# Reading an antibody interface with a Roadblock/LAMTOR2 domain

The binder, an antibody Fv, covered a surface made of a helix, neighbouring β-strands and a short loop on a bacterial Roadblock/LAMTOR2 domain-containing protein. All structures here were modelled, and every effect on binding is a prediction drawn from them, with nothing measured.

Target sequence: MAETVGPARAGTEEAMDAAIIEEYAQKLRSAGAGASLVLLTRGGHELPARDVRTARDLVHLTHDGSETVVLQSEIVGIRLQGAGGVASKMGF

Starting binder: VH: EVQLVQSGAEVKKPGESLKISCKGSGYSVTNSLIGWVRQMPGKGLEWMGIIVLQNSIIRYSPSFQGQVTISADKSITTAYLQWSSLKASDTAMYYCARENLSIVFQYHHWGQGTLVTVSS VL: DIVMTQTPLSSPVTLGQPASISCRSSQSVVNYWGDIHLYWLQQRPGQPPRLLIYEGSNRYSGVPDRFSGSGAGTDFTLKISRVEAEDVGVYYCMQNKLAPLTFGGGTKVEIK

A model of the two together, with the target as the first chain:
Amino acid sequence: MAETVGPARAGTEEAMDAAIIEEYAQKLRSAGAGASLVLLTRGGHELPARDVRTARDLVHLTHDGSETVVLQSEIVGIRLQGAGGVASKMGF
Amino acid sequence: EVQLVQSGAEVKKPGESLKISCKGSGYSVTNSLIGWVRQMPGKGLEWMGIIVLQNSIIRYSPSFQGQVTISADKSITTAYLQWSSLKASDTAMYYCARENLSIVFQYHHWGQGTLVTVSS
Amino acid sequence: DIVMTQTPLSSPVTLGQPASISCRSSQSVVNYWGDIHLYWLQQRPGQPPRLLIYEGSNRYSGVPDRFSGSGAGTDFTLKISRVEAEDVGVYYCMQNKLAPLTFGGGTKVEIK
């Protein structure tokens, strides 16, 4: 599978809108089994995720059995990694 | 077995400080949020705020922001609720409750409550 | 804020008869992933609240099967099929989809 770097959403100084996080969660579900999200924090850390959910201004990330919770306001960017083929054509 | 054991009842005067505790056992610090709930005499339940034990993220209800301090000591699995200057209107029962982060945001377990009485 | 409205405020019930409690939210308590952020709590006289129903309809461990939850979106119902003396107390719905976490005003169930 050719690796395709999906679109990245980087916020400004303001917190990333939950709707954008939800949009990328949908793109992830449409992508193949090798895909994941990478969320960029204000501190420059990249957080990988195979599943992302939000509630009460918290973002819950799951990747390889690890669970991480961060503030939604700490997320300044999202990219879809490893997406290709059919999922990319669905255009979410 | 999960348990939340709160500190004992308190009788205080207006203007005094107070810190009450909620000690947990039987669960992982990394998988828990601890919330605080107030119940004024004869009234319903009011959410005061939460602390995420994994990383000490704190969120307050707007009604309690600046009125109380929520904190925790992860080394002993204990959450705290603190007032710098009590008012008679702080007379209430205070509960702590745990959410399991792994199941995402549900309250499984409640402490027994701490009665705080503030009177002249 | 999501406002939670419970009805009735008081539900006097003959022992062995059913009780039904309604909870309406000002906006959906179901998130994008389909998780239902609606919970039912029971507070017996002199006791802390305890979880009865999570995620709209699931009974928590140790809760008798006479308790059932149902509903969708903004309208939820707790039913007790046959009220027993130990069921006396105040019942609250609660949402944790959005901060601040909010409770319904409570429904007092009592034996008449």
């Amino acid at each position: 599978m050719a690796e395709t770097v999906g679109p990245a959403r980087a916020g400004t100084e303001e917190a990333m809108d939950a709707a954008i996080i939800e949009e990328y969660a949908q793109k992830l579900r449409s992508a193949g089994a090798g895909a994941s999200l990478v969320l960029l924090t204000r501190g420059g850390h990249e957080l990988p995720a195979r599943d992302v959910r939000t509630a009460r201004d918290l973002v819950h990330l799951t990747h390889d059995g690890s669970e991480t919770v961060v503030l939604q306001s700490e997320i300044v960017g999202i990219r879809l990694q490893g997406a290709g083929g059919v999922a990319s054509k669905m255009g979410f | 077995e999960v348990q939340l054991v709160q500190s004992g009842a308190e009788v205080k005067k207006p203007g005094e400080s107070l810190k009450i505790s909620c000690k947990g056992s039987g669960y992982s610090v990394t998988n828990s949020l601890i919330g605080w709930v107030r119940q004024m005499p004869g009234k319903g339940l009011e959410w005061m705020g939460i602390i995420v034990l994994q990383n000490s993220i704190i969120r307050y209800s707007p009604s309690f922001q600046g009125q109380v301090t929520i904190s925790a000591d992860k080394s002993i699995t204990t959450a705290y609720l603190q007032w710098s200057s009590l008012k008679a209107s702080d007379t209430a029962m205070y509960y702590c409750a745990r959410e399991n982060l792994s199941i995402v945001f549900q309250y499984h377990h409640w402490g027994q409550g701490t009665l705080v009485t503030v009177s002249s | 804020d999501i406002v939670m409205t419970q009805t009735p405020l008081s539900s006097p019930v003959t022992l062995g008869q059913p009780a039904s409690i309604s909870c309406r939210s000002s906006q959906s308590v179901v998130n994008y992933w389909g998780d239902i952020h609606l919970y039912w709590l029971q507070q017996r006289p002199g006791q802390p609240p305890r979880l009865l129903i999570y995620e709209g309809s699931n009974r928590y461990s140790g809760v008798p099967d006479r308790f059932s939850g149902s509903g969708a979106g903004t309208d939820f119902t707790l039913k007790i099929s046959r009220v027993e003396a130990e069921d006396v107390g105040v019942y609250y719905c609660m949402q944790n989809k959005l901060a601040p976490l909010t409770f319904g005003g409570g429904t007092k169930v009592e034996i008449k």

Numbering runs sequentially along each chain. Binder residues are marked VH or VL, and unmarked residues belong to the target.

At the outset, CDR-L1 lay against the helix at Glu22, Ala25, Gln26 and Arg29. CDR-H2 ran along the strand from Glu67 to Leu71, while CDR-H3 and CDR-L3 met at the loop residue Arg56.

## The strand backbone and the helix

The binder with VH N55D was predicted to underperform the running best, then the starting design. VH Asn55 had hydrogen-bonded to the backbone of Val69, and the mutant could not be placed reliably on the target. Aspartate keeps the shape of asparagine but gains a charge and loses a hydrogen-bond donor, which suggests that this backbone suited a neutral amide.

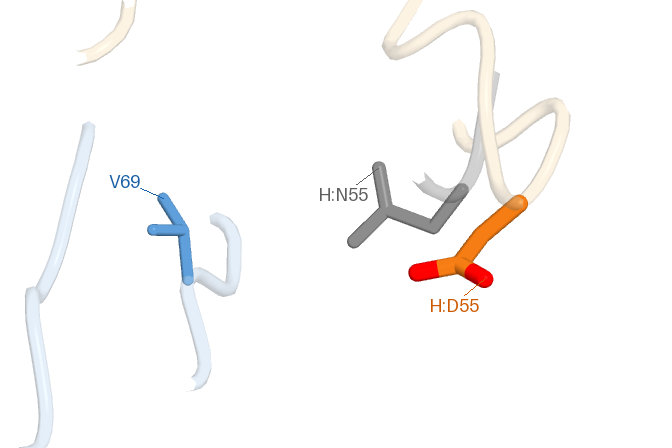
VH N55D beside target Val69, with the old side chain in gray, the new one in orange and the target in blue. Here and below, any dashes link polar atoms that lie close in one sampled model; a bond that most other predictions lack is treated as absent in the text.

In the calculations, VL W33D strengthened predicted binding and became the running best. VL Trp33 had rested against Glu22, Ala25, Val52, Arg53 and Thr54, with a hydrogen bond to the Val52 backbone. Aspartate exchanged all this for a salt bridge with Arg29. Nearby, VL Asn31 and the VL Tyr32 backbone gained hydrogen bonds to Glu22, although VL Tyr32 lost its bond to Arg29. Either the charge or the reduced bulk could have helped.

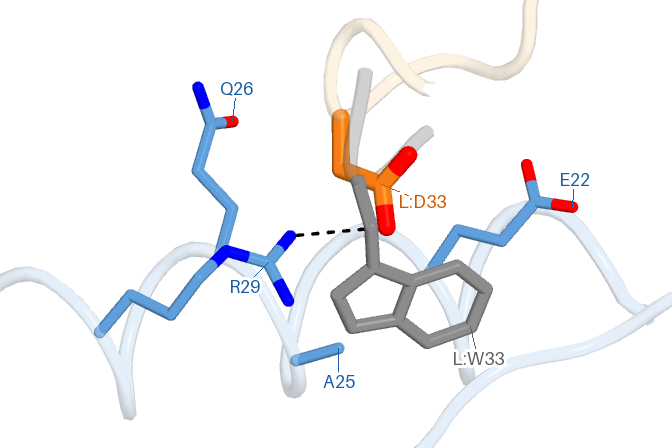
VL W33D with target Glu22, Ala25, Gln26 and Arg29, the old binder laid onto the new pose.

## The Arg56 loop and the adjoining strands

In this binder, VH F105V/VL L101W sharply reduced predicted binding. VH Phe105 had no persistent contact in the running best, whereas VL Leu101 lay against Arg56. The mutant gave no dependable complex. A large indole may have crowded the arginine, but the effects of the two mutations could not be separated.

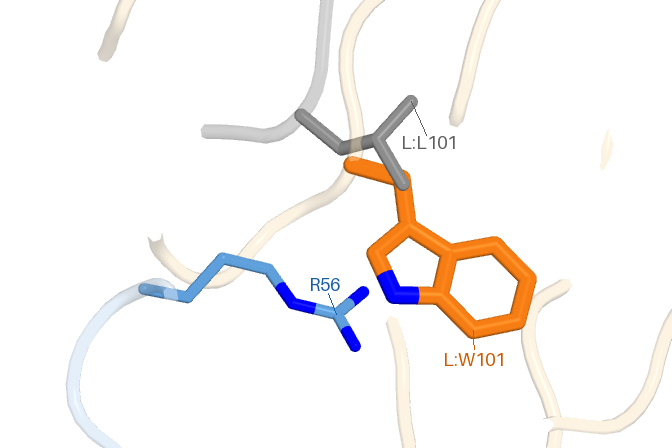
VL L101W near target Arg56, the mutant laid onto the earlier design's pose.

For VH L101F/VL A99L, the computed binding outlook was negative. VH Leu101 had touched His60 and Val69, and VL Ala99 had touched Arg56. Both replacements kept the hydrophobic character while adding volume, so one or both sites may have lacked room. The mutant's placement was too uncertain to tell.

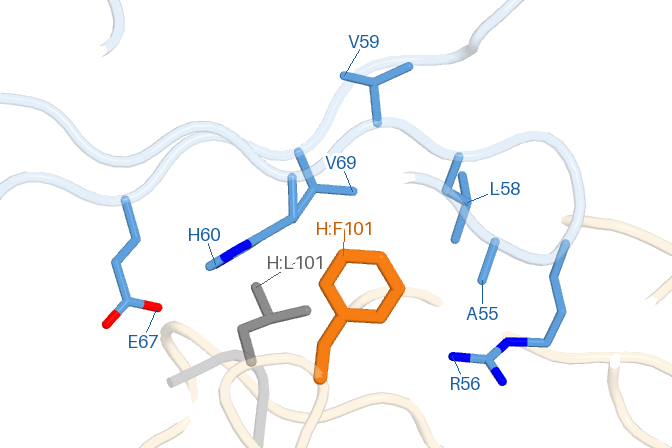
VH L101F among target Ala55, Arg56, Leu58, Val59, His60, Glu67 and Val69.

The verdict on VH Q54R was a large predicted loss. VH Gln54 had hydrogen-bonded to the backbones of Glu67 and Val69, and no trustworthy pose emerged with arginine. A glutamine amide can both donate and accept hydrogen bonds. The longer arginine side chain only donates, and probably could not reproduce that pairing.

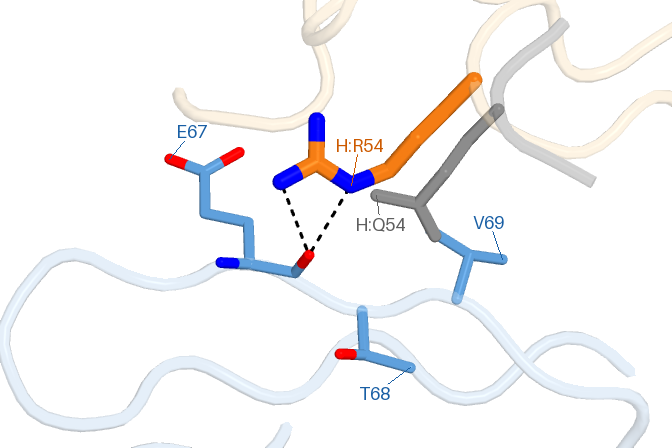
VH Q54R beside target Glu67, Thr68 and Val69.

The binder with VL K97W was predicted to fall far short of the running best. VL Lys97 had made a backbone-to-backbone hydrogen bond with Arg56, which tryptophan could in principle also make. With the mutant's pose unresolved, the contacts did not explain the loss.

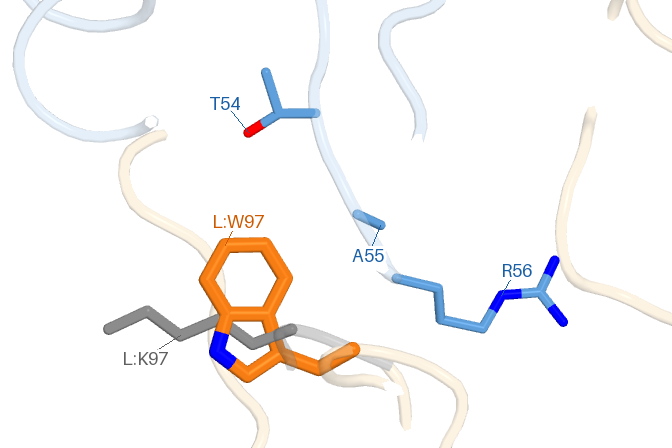
VL K97W near target Thr54, Ala55 and Arg56.

Modelling indicated that VH R59H/VL A99E would greatly weaken binding. VH Arg59 had formed a salt bridge with Asp57 and leaned on Leu71, while VL Ala99 sat against Arg56. Histidine is shorter than arginine and mostly neutral, so it would probably forfeit the bridge, and glutamate may have been too large for the alanine's place. No reliable complex was obtained, and neither mutation was tried alone.

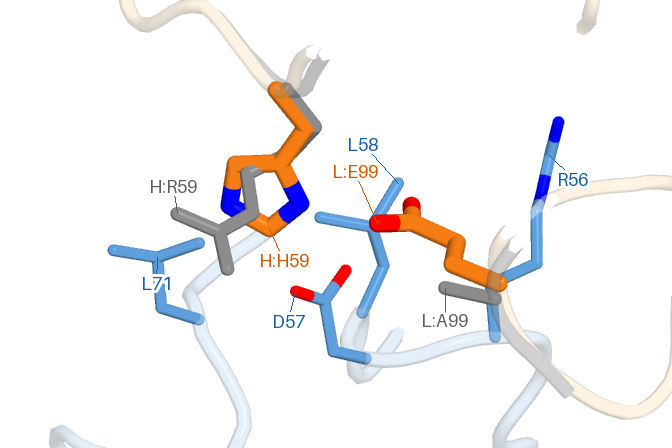
VH R59H/VL A99E with target Arg56, Asp57, Leu58 and Leu71, the mutant laid onto the earlier design's pose.

## Helix contacts and the Val69 patch

VL D33A boosted predicted binding in this binder and was carried forward. Alanine gave up the aspartate's salt bridge, but it touched Glu22 and hydrogen-bonded to Arg29 through its backbone. VL Asp35 took over the pairing with Arg29, and VL Tyr32 traded contact with Glu23 for Ala19, while VL Asn31 lost its hydrogen bond to Glu22. A charge at VL position 33 therefore seemed dispensable, and small size the likelier advantage.

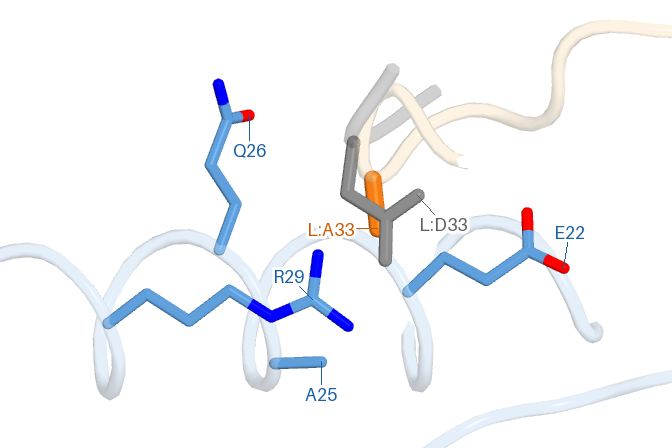
VL D33A with target Glu22, Ala25, Gln26 and Arg29.

The predicted outlook for VH V52D was strongly negative. VH Val52 had made a hydrophobic contact with Val69, and the mutant found no convincing pose. A carboxylate pressed against a nonpolar side chain sheds water without gaining a partner, a plausible source of the penalty.

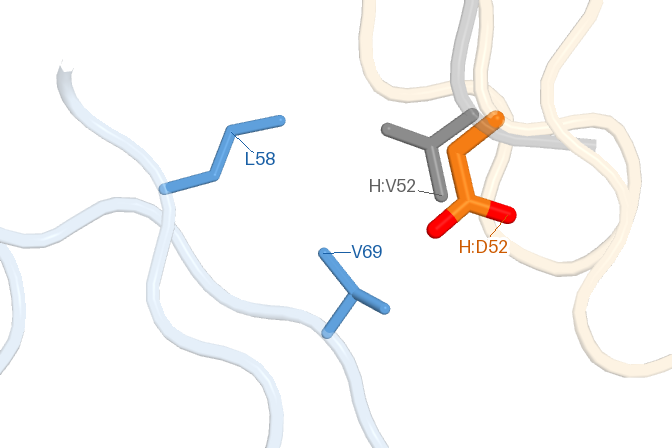
VH V52D near target Leu58 and Val69, the mutant laid onto the earlier design's pose.

VH N55M came out as a large loss in computed binding. Methionine only grazed Thr68 and Val69, without the asparagine's hydrogen bond. VH Gln54 also lost its bond to the Val69 backbone, and VL Asn96 lost one to Arg56, though VL Asn31 regained its bond to Glu22. Together with VH N55D, this pointed to a need for the amide itself.

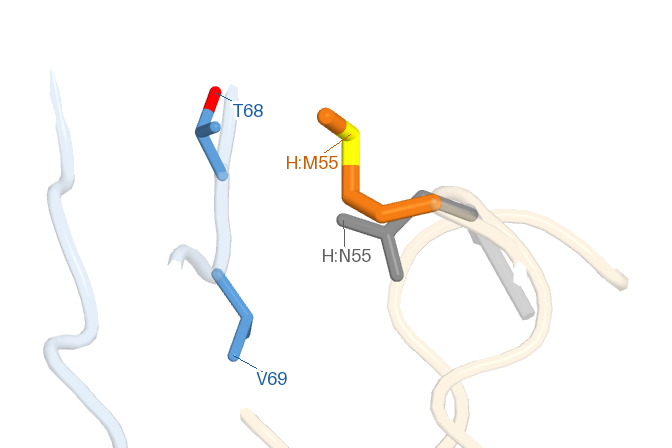
VH N55M beside target Thr68 and Val69.

## Around Arg56 and the light-chain loops

The binder with VL L98Q/L101D was predicted to outbind the running best and replaced it. VL position 98 only brushed Arg56, before and after. VL Asp101 kept the leucine's contact with Arg56 and added a salt bridge. VH Ile50 also came against that arginine, while VL Asn96 lost a hydrogen bond to it. The new charge pair was an appealing explanation, although no mutant isolated it.

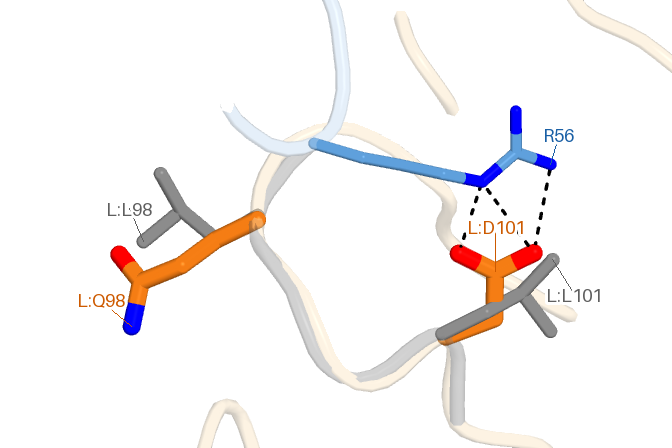
VL L98Q/L101D around target Arg56.

In the models, VL A33W weakened binding severely. The restored tryptophan recovered its broad contact with Glu22, Ala25 and Val52 through Thr54, including the backbone hydrogen bond. However, VL Asn31 left Glu22, and VL Tyr32 lost its Ala19 contact and its backbone bond to Glu22, settling against Glu22 and Gln26 instead. The bulky ring apparently made its own contacts at the expense of a better arrangement of the loop.

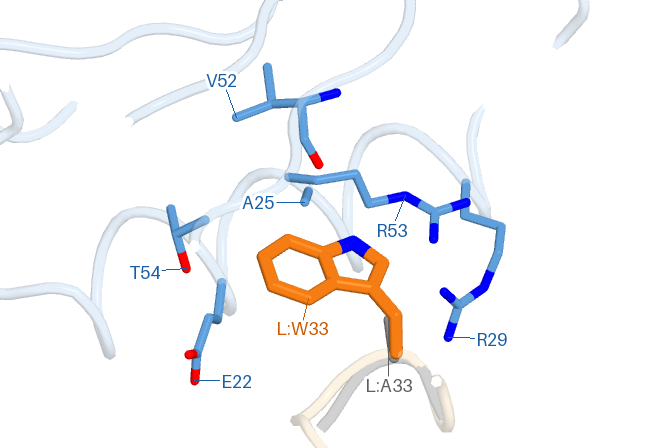
VL A33W with target Glu22, Ala25, Arg29, Val52, Arg53 and Thr54, the old binder laid onto the new pose.

In this binder, VH V104G/VL Q98K improved predicted binding, and both mutations were kept. Old and new residues alike made only glancing contact, VH position 104 with Arg53 and VL position 98 with Arg56. Elsewhere, VH Val52 reached Leu58 and VL Asn96 gained a backbone bond with Arg56. VH Leu101 left Val69, and Arg53 lost its salt bridges to VL Asp35 and VL Glu55. Glycine may have let CDR-H3 relax, but these mixed changes gave no clear explanation.

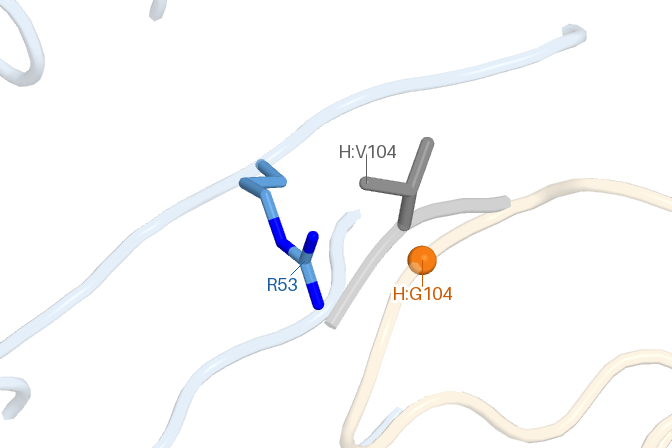
VH V104G near target Arg53.

For VL K97F/K98W, the modelled outlook was decidedly unfavorable. VL Phe97 preserved the backbone bond with Arg56, while VL Trp98 found no lasting contact. VH Trp47 came away from Arg56, and VH Val52 and VH Arg59 from Leu58, although VH Leu101 gained a backbone bond to His60. As with VL K97W, aromatic bulk in CDR-L3 may have disturbed how the binder sat.

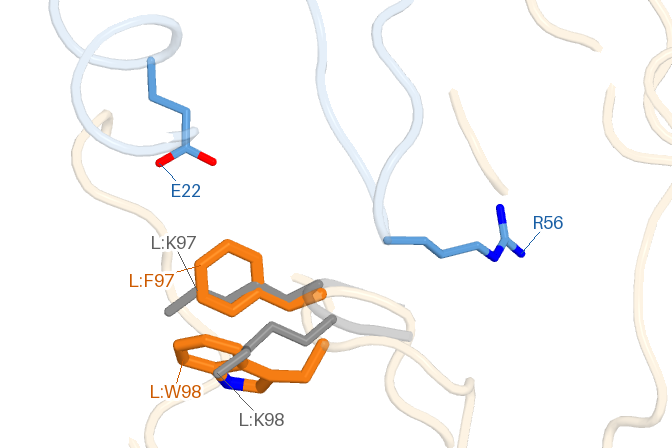
VL K97F/K98W with target Glu22 and Arg56.

The computed verdict on VH I50D was a heavy loss. Aspartate replaced the isoleucine's nonpolar contact with a salt bridge to Arg56. Yet VH Arg59 lost its bridge to Asp57 and lay close to the like-charged Arg56, VH Trp47 lost contact with Arg56, and VH Gln54 lost its Val69 bond. The target arginine already had acidic partners, so another probably offered too little to repay the disruption.

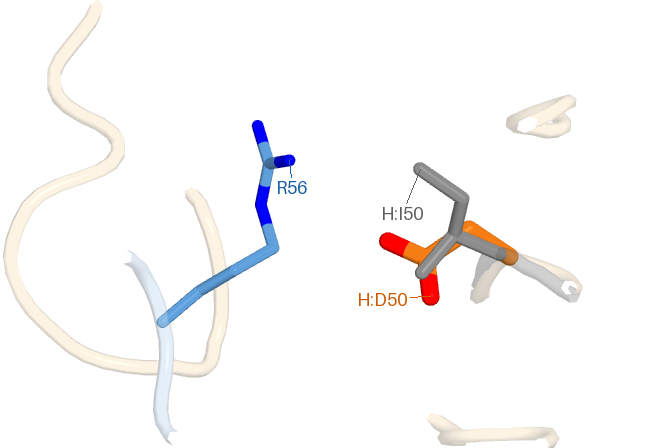
VH I50D beside target Arg56.

## The interface as a whole

The best design carried VH V104G and VL W33A/L98K/L101D relative to the start. It was predicted to bind far better than the starting design, with a confidently modelled interface.

Final binder: VH: EVQLVQSGAEVKKPGESLKISCKGSGYSVTNSLIGWVRQMPGKGLEWMGIIVLQNSIIRYSPSFQGQVTISADKSITTAYLQWSSLKASDTAMYYCARENLSIGFQYHHWGQGTLVTVSS VL: DIVMTQTPLSSPVTLGQPASISCRSSQSVVNYAGDIHLYWLQQRPGQPPRLLIYEGSNRYSGVPDRFSGSGAGTDFTLKISRVEAEDVGVYYCMQNKKAPDTFGGGTKVEIK

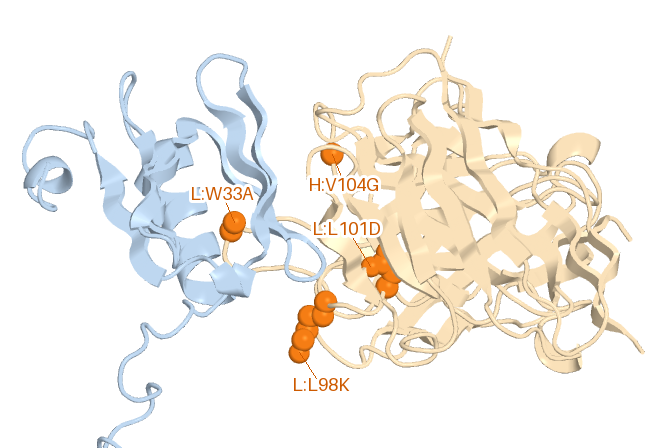
The final complex, with the target in pale blue, the binder in pale orange and the side chains that differ from the start as orange spheres.

The predictions favor a mixed pocket around target Arg56: acids at VH Glu99 and VL Asp101, nonpolar walls from VH Trp47, VH Ile50 and a small VL Ala99, and backbone bonds from VL Asn96 and VL Lys97. Along the strands, they favor neutral amides at VH Gln54 and VH Asn55 and a hydrophobic VH Val52. VH Ile57, VH Leu101 and VH Phe105 supply further nonpolar contact, and VH Arg59 pairs with Asp57. At the helix, they favor a small residue at VL position 33, with VL Asp35 meeting Arg29.

They argue against tryptophan at VL position 33, aromatics at VL position 97, acids at VH positions 50 and 52, and replacing either amide that binds the target's strand backbone.